# Reshaping an antibody's grip on CopM

The starting design is an antibody Fv that sits across a largely helical face of its target, a CopM family metallochaperone from Pseudomonadota. Every structure and binding effect here is computed, and none is measured.

Target sequence: MIRQTLAILLLIGGTASAQMAPMNHAVPTPGGENASTAGYKQAMQGMMKGMDVPYTGDADHDFVMGMLPHHQGAVDMARVELQYGHDLALRKLARDIIASQTKEQAFMRRWLERHKTP

Starting design: VH: QVQLVQSGGGVVQPRRSLRLSCAASGFTFRDHAMHWVRQAPGKGLEWVAVIWVSPEDKYYADSVKGRFTVSRDNSKNTLYLQMNSLRAEDTSVYYCARLTLAYAGGSVLPHPFDTWGQGTLVTVSS VL: QPVLTQPPSASGSPGQRVTISCSGSSSNIGILIFNWYQQLPGTAPKLLIYSDNNRPSGVPDRFSGSKSGTSASLAISGLQSEDEAVYYCAAMEDSLLEEVVFGGGTKLTVL

Residues are numbered sequentially along each chain, without an antibody numbering scheme. Antibody residues are labelled heavy or light, and unlabelled ones belong to the target.

The second heavy-chain loop lies beside the target's turn at H86, with heavy D57 forming salt bridges to R91 and R95. The third heavy-chain loop spans the helices bearing Q42 and D76 to Q83, while heavy D31 meets Q83 and Y84. The light chain covers I98, A99 and T102 and offers acidic side chains to R79 and R95.

Each variant is built on, and compared with, the best design so far, called the working design.

## 1. Heavy L99W

Heavy L99, which only grazes Q83, becomes tryptophan. This variant is a better predicted binder and becomes the working design.

The tryptophan hydrogen-bonds to Q83, and the backbone of light L96 gains a hydrogen bond to R95. The indole ring probably helps by offering both greater reach and an NH donor, which leucine's side chain lacks.

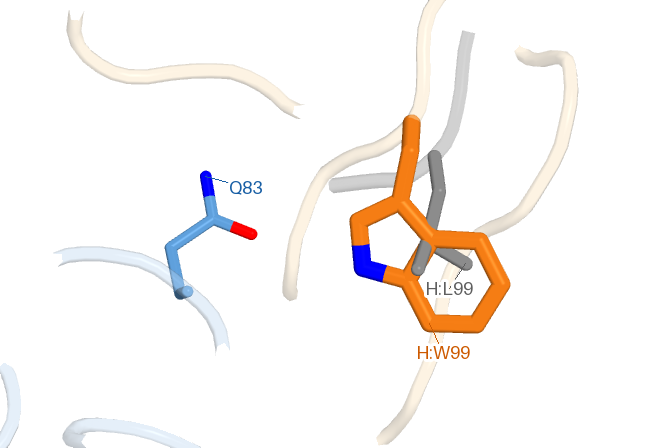
Heavy L99W beside Q83, with the old side chain gray, the new one orange and the target blue. Each close-up shows one of several predicted models, with close polar atoms joined by dashes; the text goes by what most predictions agree on, which may be fewer bonds.

## 2. Heavy P110N / light S95V

Heavy P110 rests against R79, and light S95 against I98 and A99. With asparagine and valine in their places, computed binding goes down sharply, and both are discarded.

The antibody shifts: the asparagine hardly reaches R79, the valine trades I98 for T102, and heavy W99 loses its bond to Q83. Proline's rigidity may have held the loop in shape, though either replacement could be responsible.

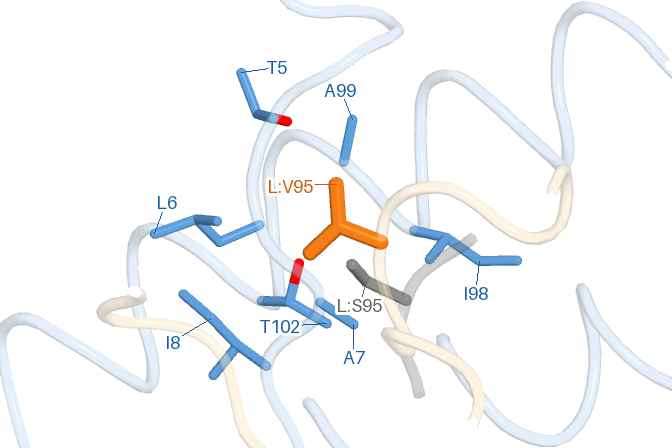
Light S95V near I98, A99 and T102, with the old binder overlaid on the new pose.

## 3. Heavy V53L / heavy S54R

Leucine replaces heavy V53, nestled among Q83, Y84 and H86, and arginine replaces heavy S54, which hydrogen-bonds to the H86 backbone. Predicted binding is reduced, so the working design stands.

The arginine keeps that bond and reaches L88, but the leucine misses Q83. Heavy W52 also leaves L82 and R91, and heavy D57 loses R95. The added bulk may crowd a closely fitted loop.

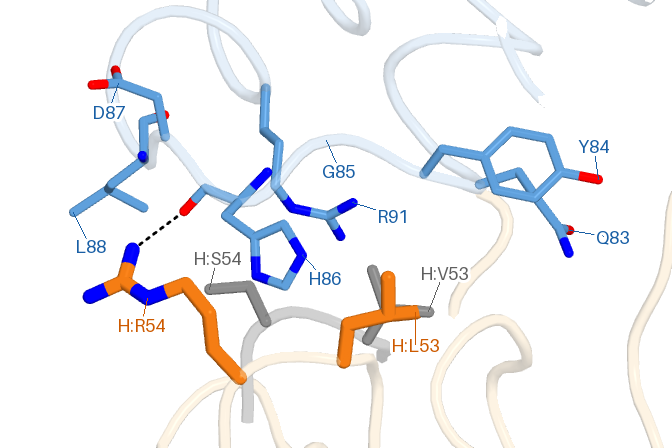
Heavy V53L / heavy S54R beside the target stretch from Q83 to L88, and R91.

## 4. Heavy D57E / light L96E

Glutamate replaces both heavy D57, the partner of R91 and R95, and light L96, whose backbone bonds to R95. Predicted binding is essentially unchanged, and neither replacement is kept.

Heavy E57 preserves the salt bridges and leans on L88 and R91. Light E96 finds no lasting partner, and heavy V53 loses H86. Either acid seems able to serve at heavy 57.

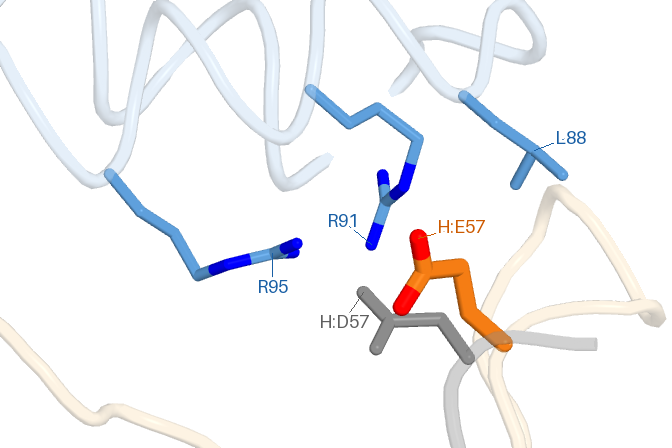
Heavy D57E with L88, R91 and R95.

## 5. Heavy Y103M / light I31Y

Heavy Y103, lying on G39 and Q42, becomes methionine, while light I31, at the edge of T102, becomes tyrosine. Computed binding stays about level, and the pair is set aside.

The methionine meets A38 and Q42, and the tyrosine settles against T102. Heavy S107 gains hydrogen bonds to Q42 and D76, while heavy V108 loses A43. New hydrogen bonds need not bring a net gain, since polar groups give up water to form them.

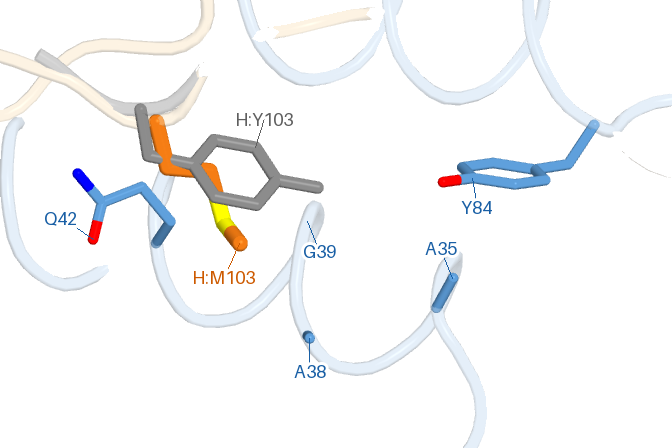
Heavy Y103M near A35, A38, G39 and Q42.

## 6. Heavy S54D / heavy V108I

Aspartate replaces heavy S54 at the H86 backbone. Isoleucine replaces heavy V108, which touches A43 and D76 and bonds through its backbone to D76 and R79. The result is a poorer predicted binder and is dropped.

The isoleucine keeps valine's contacts, but the aspartate loses the bond to H86. The antibody moves, breaking heavy W99's bond to Q83. Aspartate is the likelier cause, as a carboxylate cannot donate a hydrogen bond like serine's hydroxyl, but it is not tested alone.

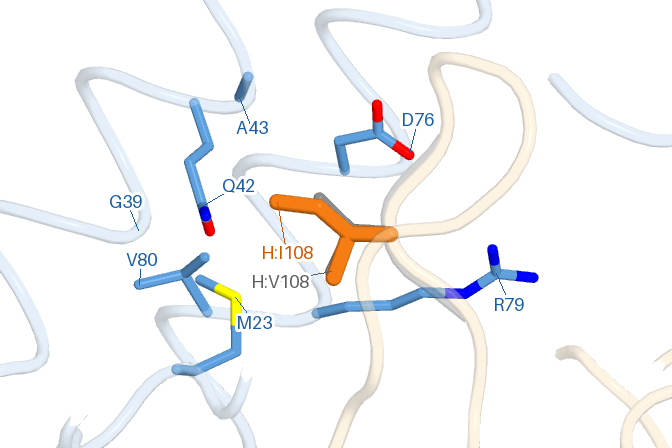
Heavy V108I near A43, D76 and R79, with the old binder overlaid on the new pose.

## 7. Heavy L109Q

Heavy L109, in only glancing contact with R79, becomes glutamine. Predicted binding is about the same, so leucine stays.

Glutamine is just as marginal at R79. Elsewhere, heavy S107 reaches Q72 and heavy Y103 leaves G39. This position probably contributes little directly.

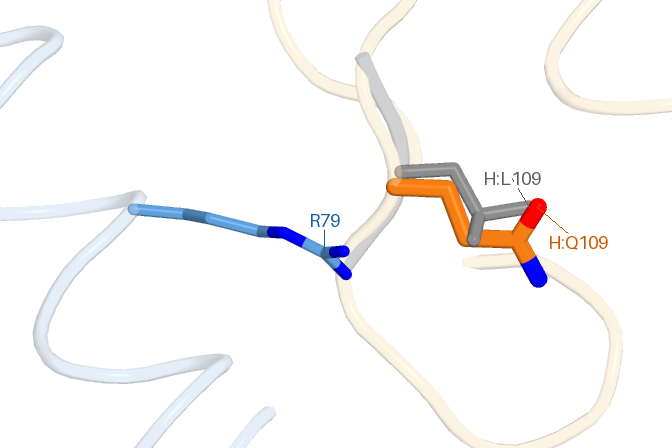
Heavy L109Q beside R79.

## 8. Heavy W99H

Histidine takes the place of heavy W99, which hydrogen-bonds to Q83. Computed binding goes down, and tryptophan is retained.

The bond to Q83 now comes from the residue's backbone, and heavy L101 loses R79. Histidine can also donate a hydrogen bond, so tryptophan's size and geometry appear to matter.

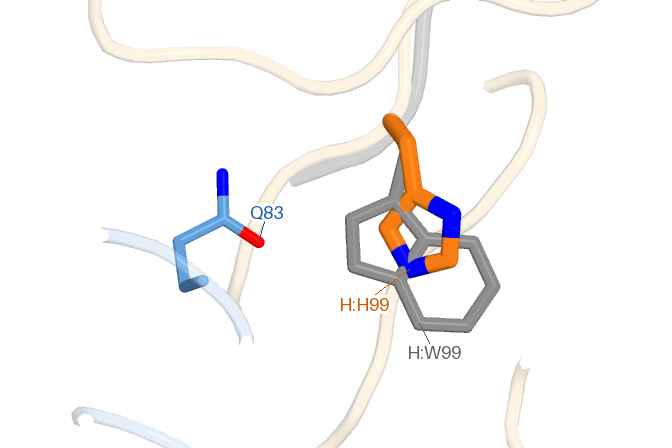
Heavy W99H beside Q83.

## 9. Heavy A104V / light L97F

Heavy A104, with no lasting target contact, becomes valine. Light L97, which skims R79 and L82, becomes phenylalanine. Predicted binding is improved, and both join the working design.

The valine only brushes Q42, and the phenylalanine R95. Heavy Y103, however, now touches A38 and bonds to the A35 backbone, while heavy W99 loses its Q83 bond and heavy V108 leaves A43. The benefit may come indirectly from resettled loops, and neither replacement can be credited alone.

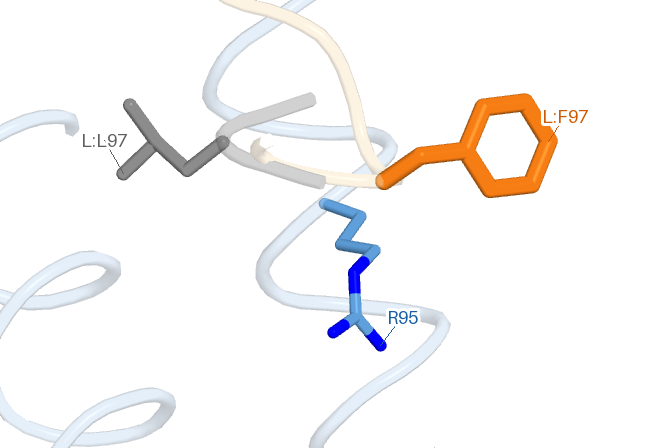
Light L97F near R95, with the old binder overlaid on the new pose.

## 10. Light I29M

Light I29 has no regular partner on the target. Replacing it with methionine leaves predicted binding practically unchanged, and the variant is not kept.

The methionine just reaches K103, probably too fleetingly to matter.

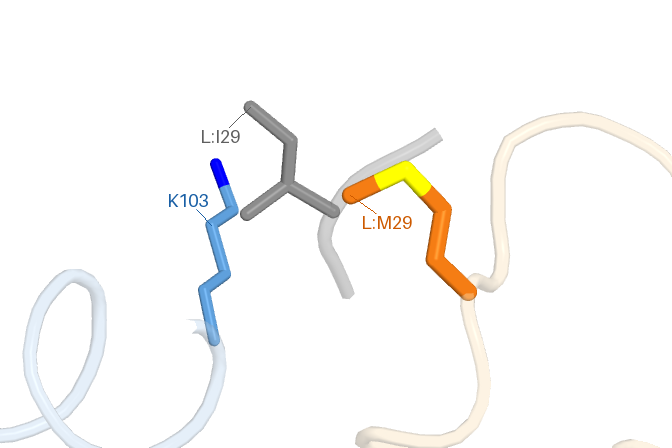
Light I29M near K103, with the old binder overlaid on the new pose.

## 11. Heavy D57N / heavy V108K

Heavy D57, paired with R91 and R95, becomes asparagine. Heavy V108, now against Q42, D76 and V80, becomes lysine. This is a far poorer predicted binder, and the working design stays.

The lysine keeps the backbone bonds to D76 and R79 and hydrogen-bonds to Q42. The asparagine touches R91 and bonds to the G85 backbone, but the salt bridges vanish, the antibody shifts and heavy S54 loses its bond to H86. Removing an acid while adding a base plausibly suits this arginine-rich surface badly.

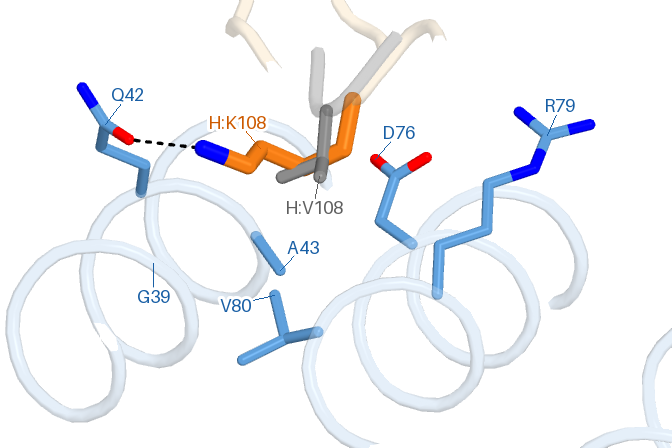
Heavy V108K among Q42, D76, R79 and V80.

## 12. Heavy D57Q / heavy P110D

Here glutamine replaces heavy D57 opposite R91 and R95, and aspartate replaces heavy P110 against R79. Predicted binding is greatly reduced, and neither is carried forward.

In a shifted pose, the glutamine hydrogen-bonds to R91 and the H86 backbone, while heavy S54 loses its own bond there. Salt bridges form from the aspartate to R79 and from light E98 to R95. They apparently cannot make up for losing the acid at heavy 57, the proline, or both.

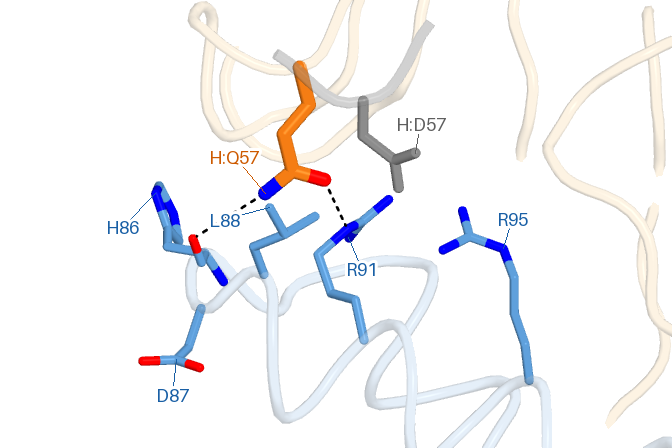
Heavy D57Q with H86, L88, R91 and R95.

## 13. Heavy S107R

Heavy S107, lightly touching Q42 and D76, becomes arginine. Computed binding goes up, and the replacement enters the working design.

The arginine lies along Q72 and forms a salt bridge with D76. Heavy V108 also gains G39, and light E98 pairs with R95. Reaching the acidic D76 seems to outweigh repulsion from nearby R79.

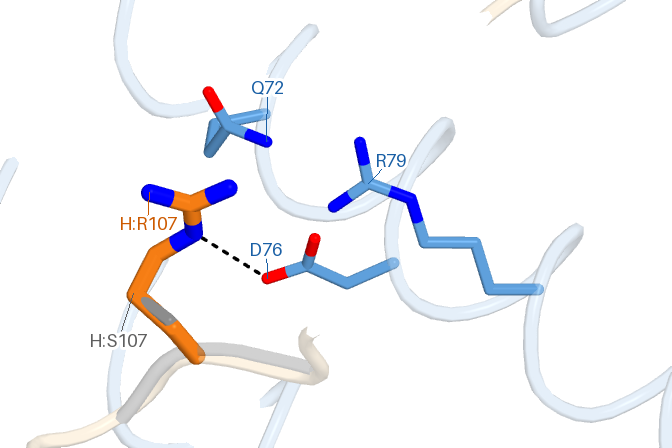
Heavy S107R with Q72, D76 and R79.

## 14. Light I31M / light E98D

Methionine replaces light I31, which rests on T102, and aspartate replaces light E98, which pairs with R95. The variant is a better predicted binder, so both are kept.

The shorter acid holds the salt bridge, while the methionine only grazes R109. Heavy L101 and light D94 lose their contacts with R79, and light S95 leaves A99. These contacts do not explain the gain.

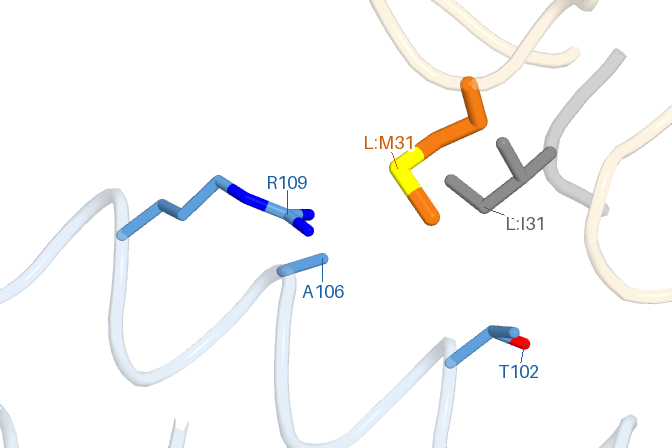
Light I31M near T102, A106 and R109.

## 15. Heavy W52Y / heavy V53L

Heavy W52, lying against L82 and R91, becomes tyrosine, and heavy V53, among Q83, Y84 and H86, becomes leucine. Predicted binding is reduced, and the pair is dropped.

The tyrosine keeps R91 but misses L82, and the leucine again misses Q83. The antibody moves, restoring some contacts with R79 but separating heavy Y59 from R95. Leucine at heavy 53 is a suspect in both variants that carry it, though the smaller ring may also have a cost.

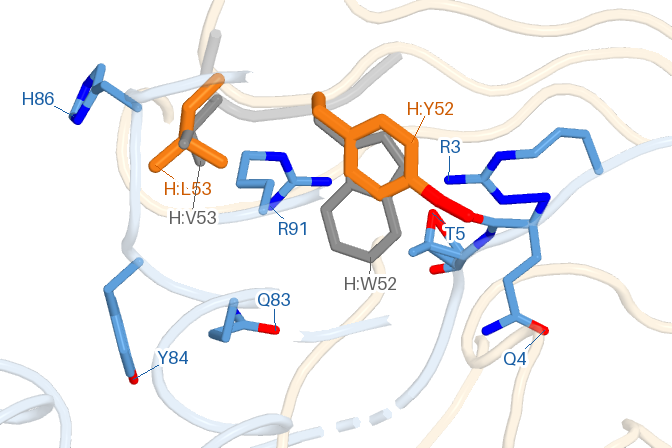
Heavy W52Y / heavy V53L near Q83, Y84, H86 and R91, with the old binder overlaid on the new pose.

## What this target wants from a binder

The best design is variant 14, a far better predicted binder than the start, with a confidently modelled interface. It carries heavy L99W/A104V/S107R and light I31M/L97F/E98D.

Final design: VH: QVQLVQSGGGVVQPRRSLRLSCAASGFTFRDHAMHWVRQAPGKGLEWVAVIWVSPEDKYYADSVKGRFTVSRDNSKNTLYLQMNSLRAEDTSVYYCARWTLAYVGGRVLPHPFDTWGQGTLVTVSS VL: QPVLTQPPSASGSPGQRVTISCSGSSSNIGMLIFNWYQQLPGTAPKLLIYSDNNRPSGVPDRFSGSKSGTSASLAISGLQSEDEAVYYCAAMEDSLFDEVVFGGGTKLTVL

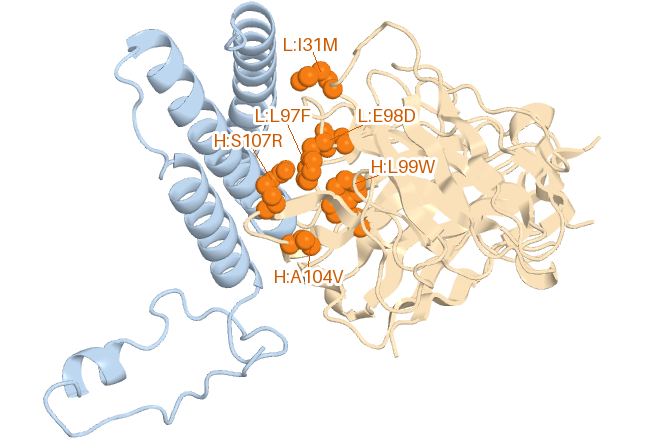
The final complex, with the target pale blue, the binder pale orange and side chains that differ from the start as orange spheres.

The predictions favor charges matched to their local partners: acids at heavy 57 for R91 and R95 and at light 98 for R95, and arginine at heavy 107 for D76. They also favor tryptophan over leucine or histidine at heavy 99, which bonds to Q83 again in the final model. Only that tryptophan and the arginine show a benefit as lone replacements.

Aromatic rings supply much of the packing, with heavy W52 on L82 and R91, heavy Y103 along A38 to Q42, and light F97 now against R79, L82 and I98. The backbone at heavy 108 holds D76 and R79 with every side chain tried. Beside H86, the predictions favor the compact heavy V53 and S54.

The changes to avoid, judging from paired replacements, are neutralizing heavy 57, removing heavy P110, shrinking heavy W52, and putting bulk or charge beside the H86 turn. Heavy 109 and light 29 look tolerant, but the replacements tried there bring no predicted gain.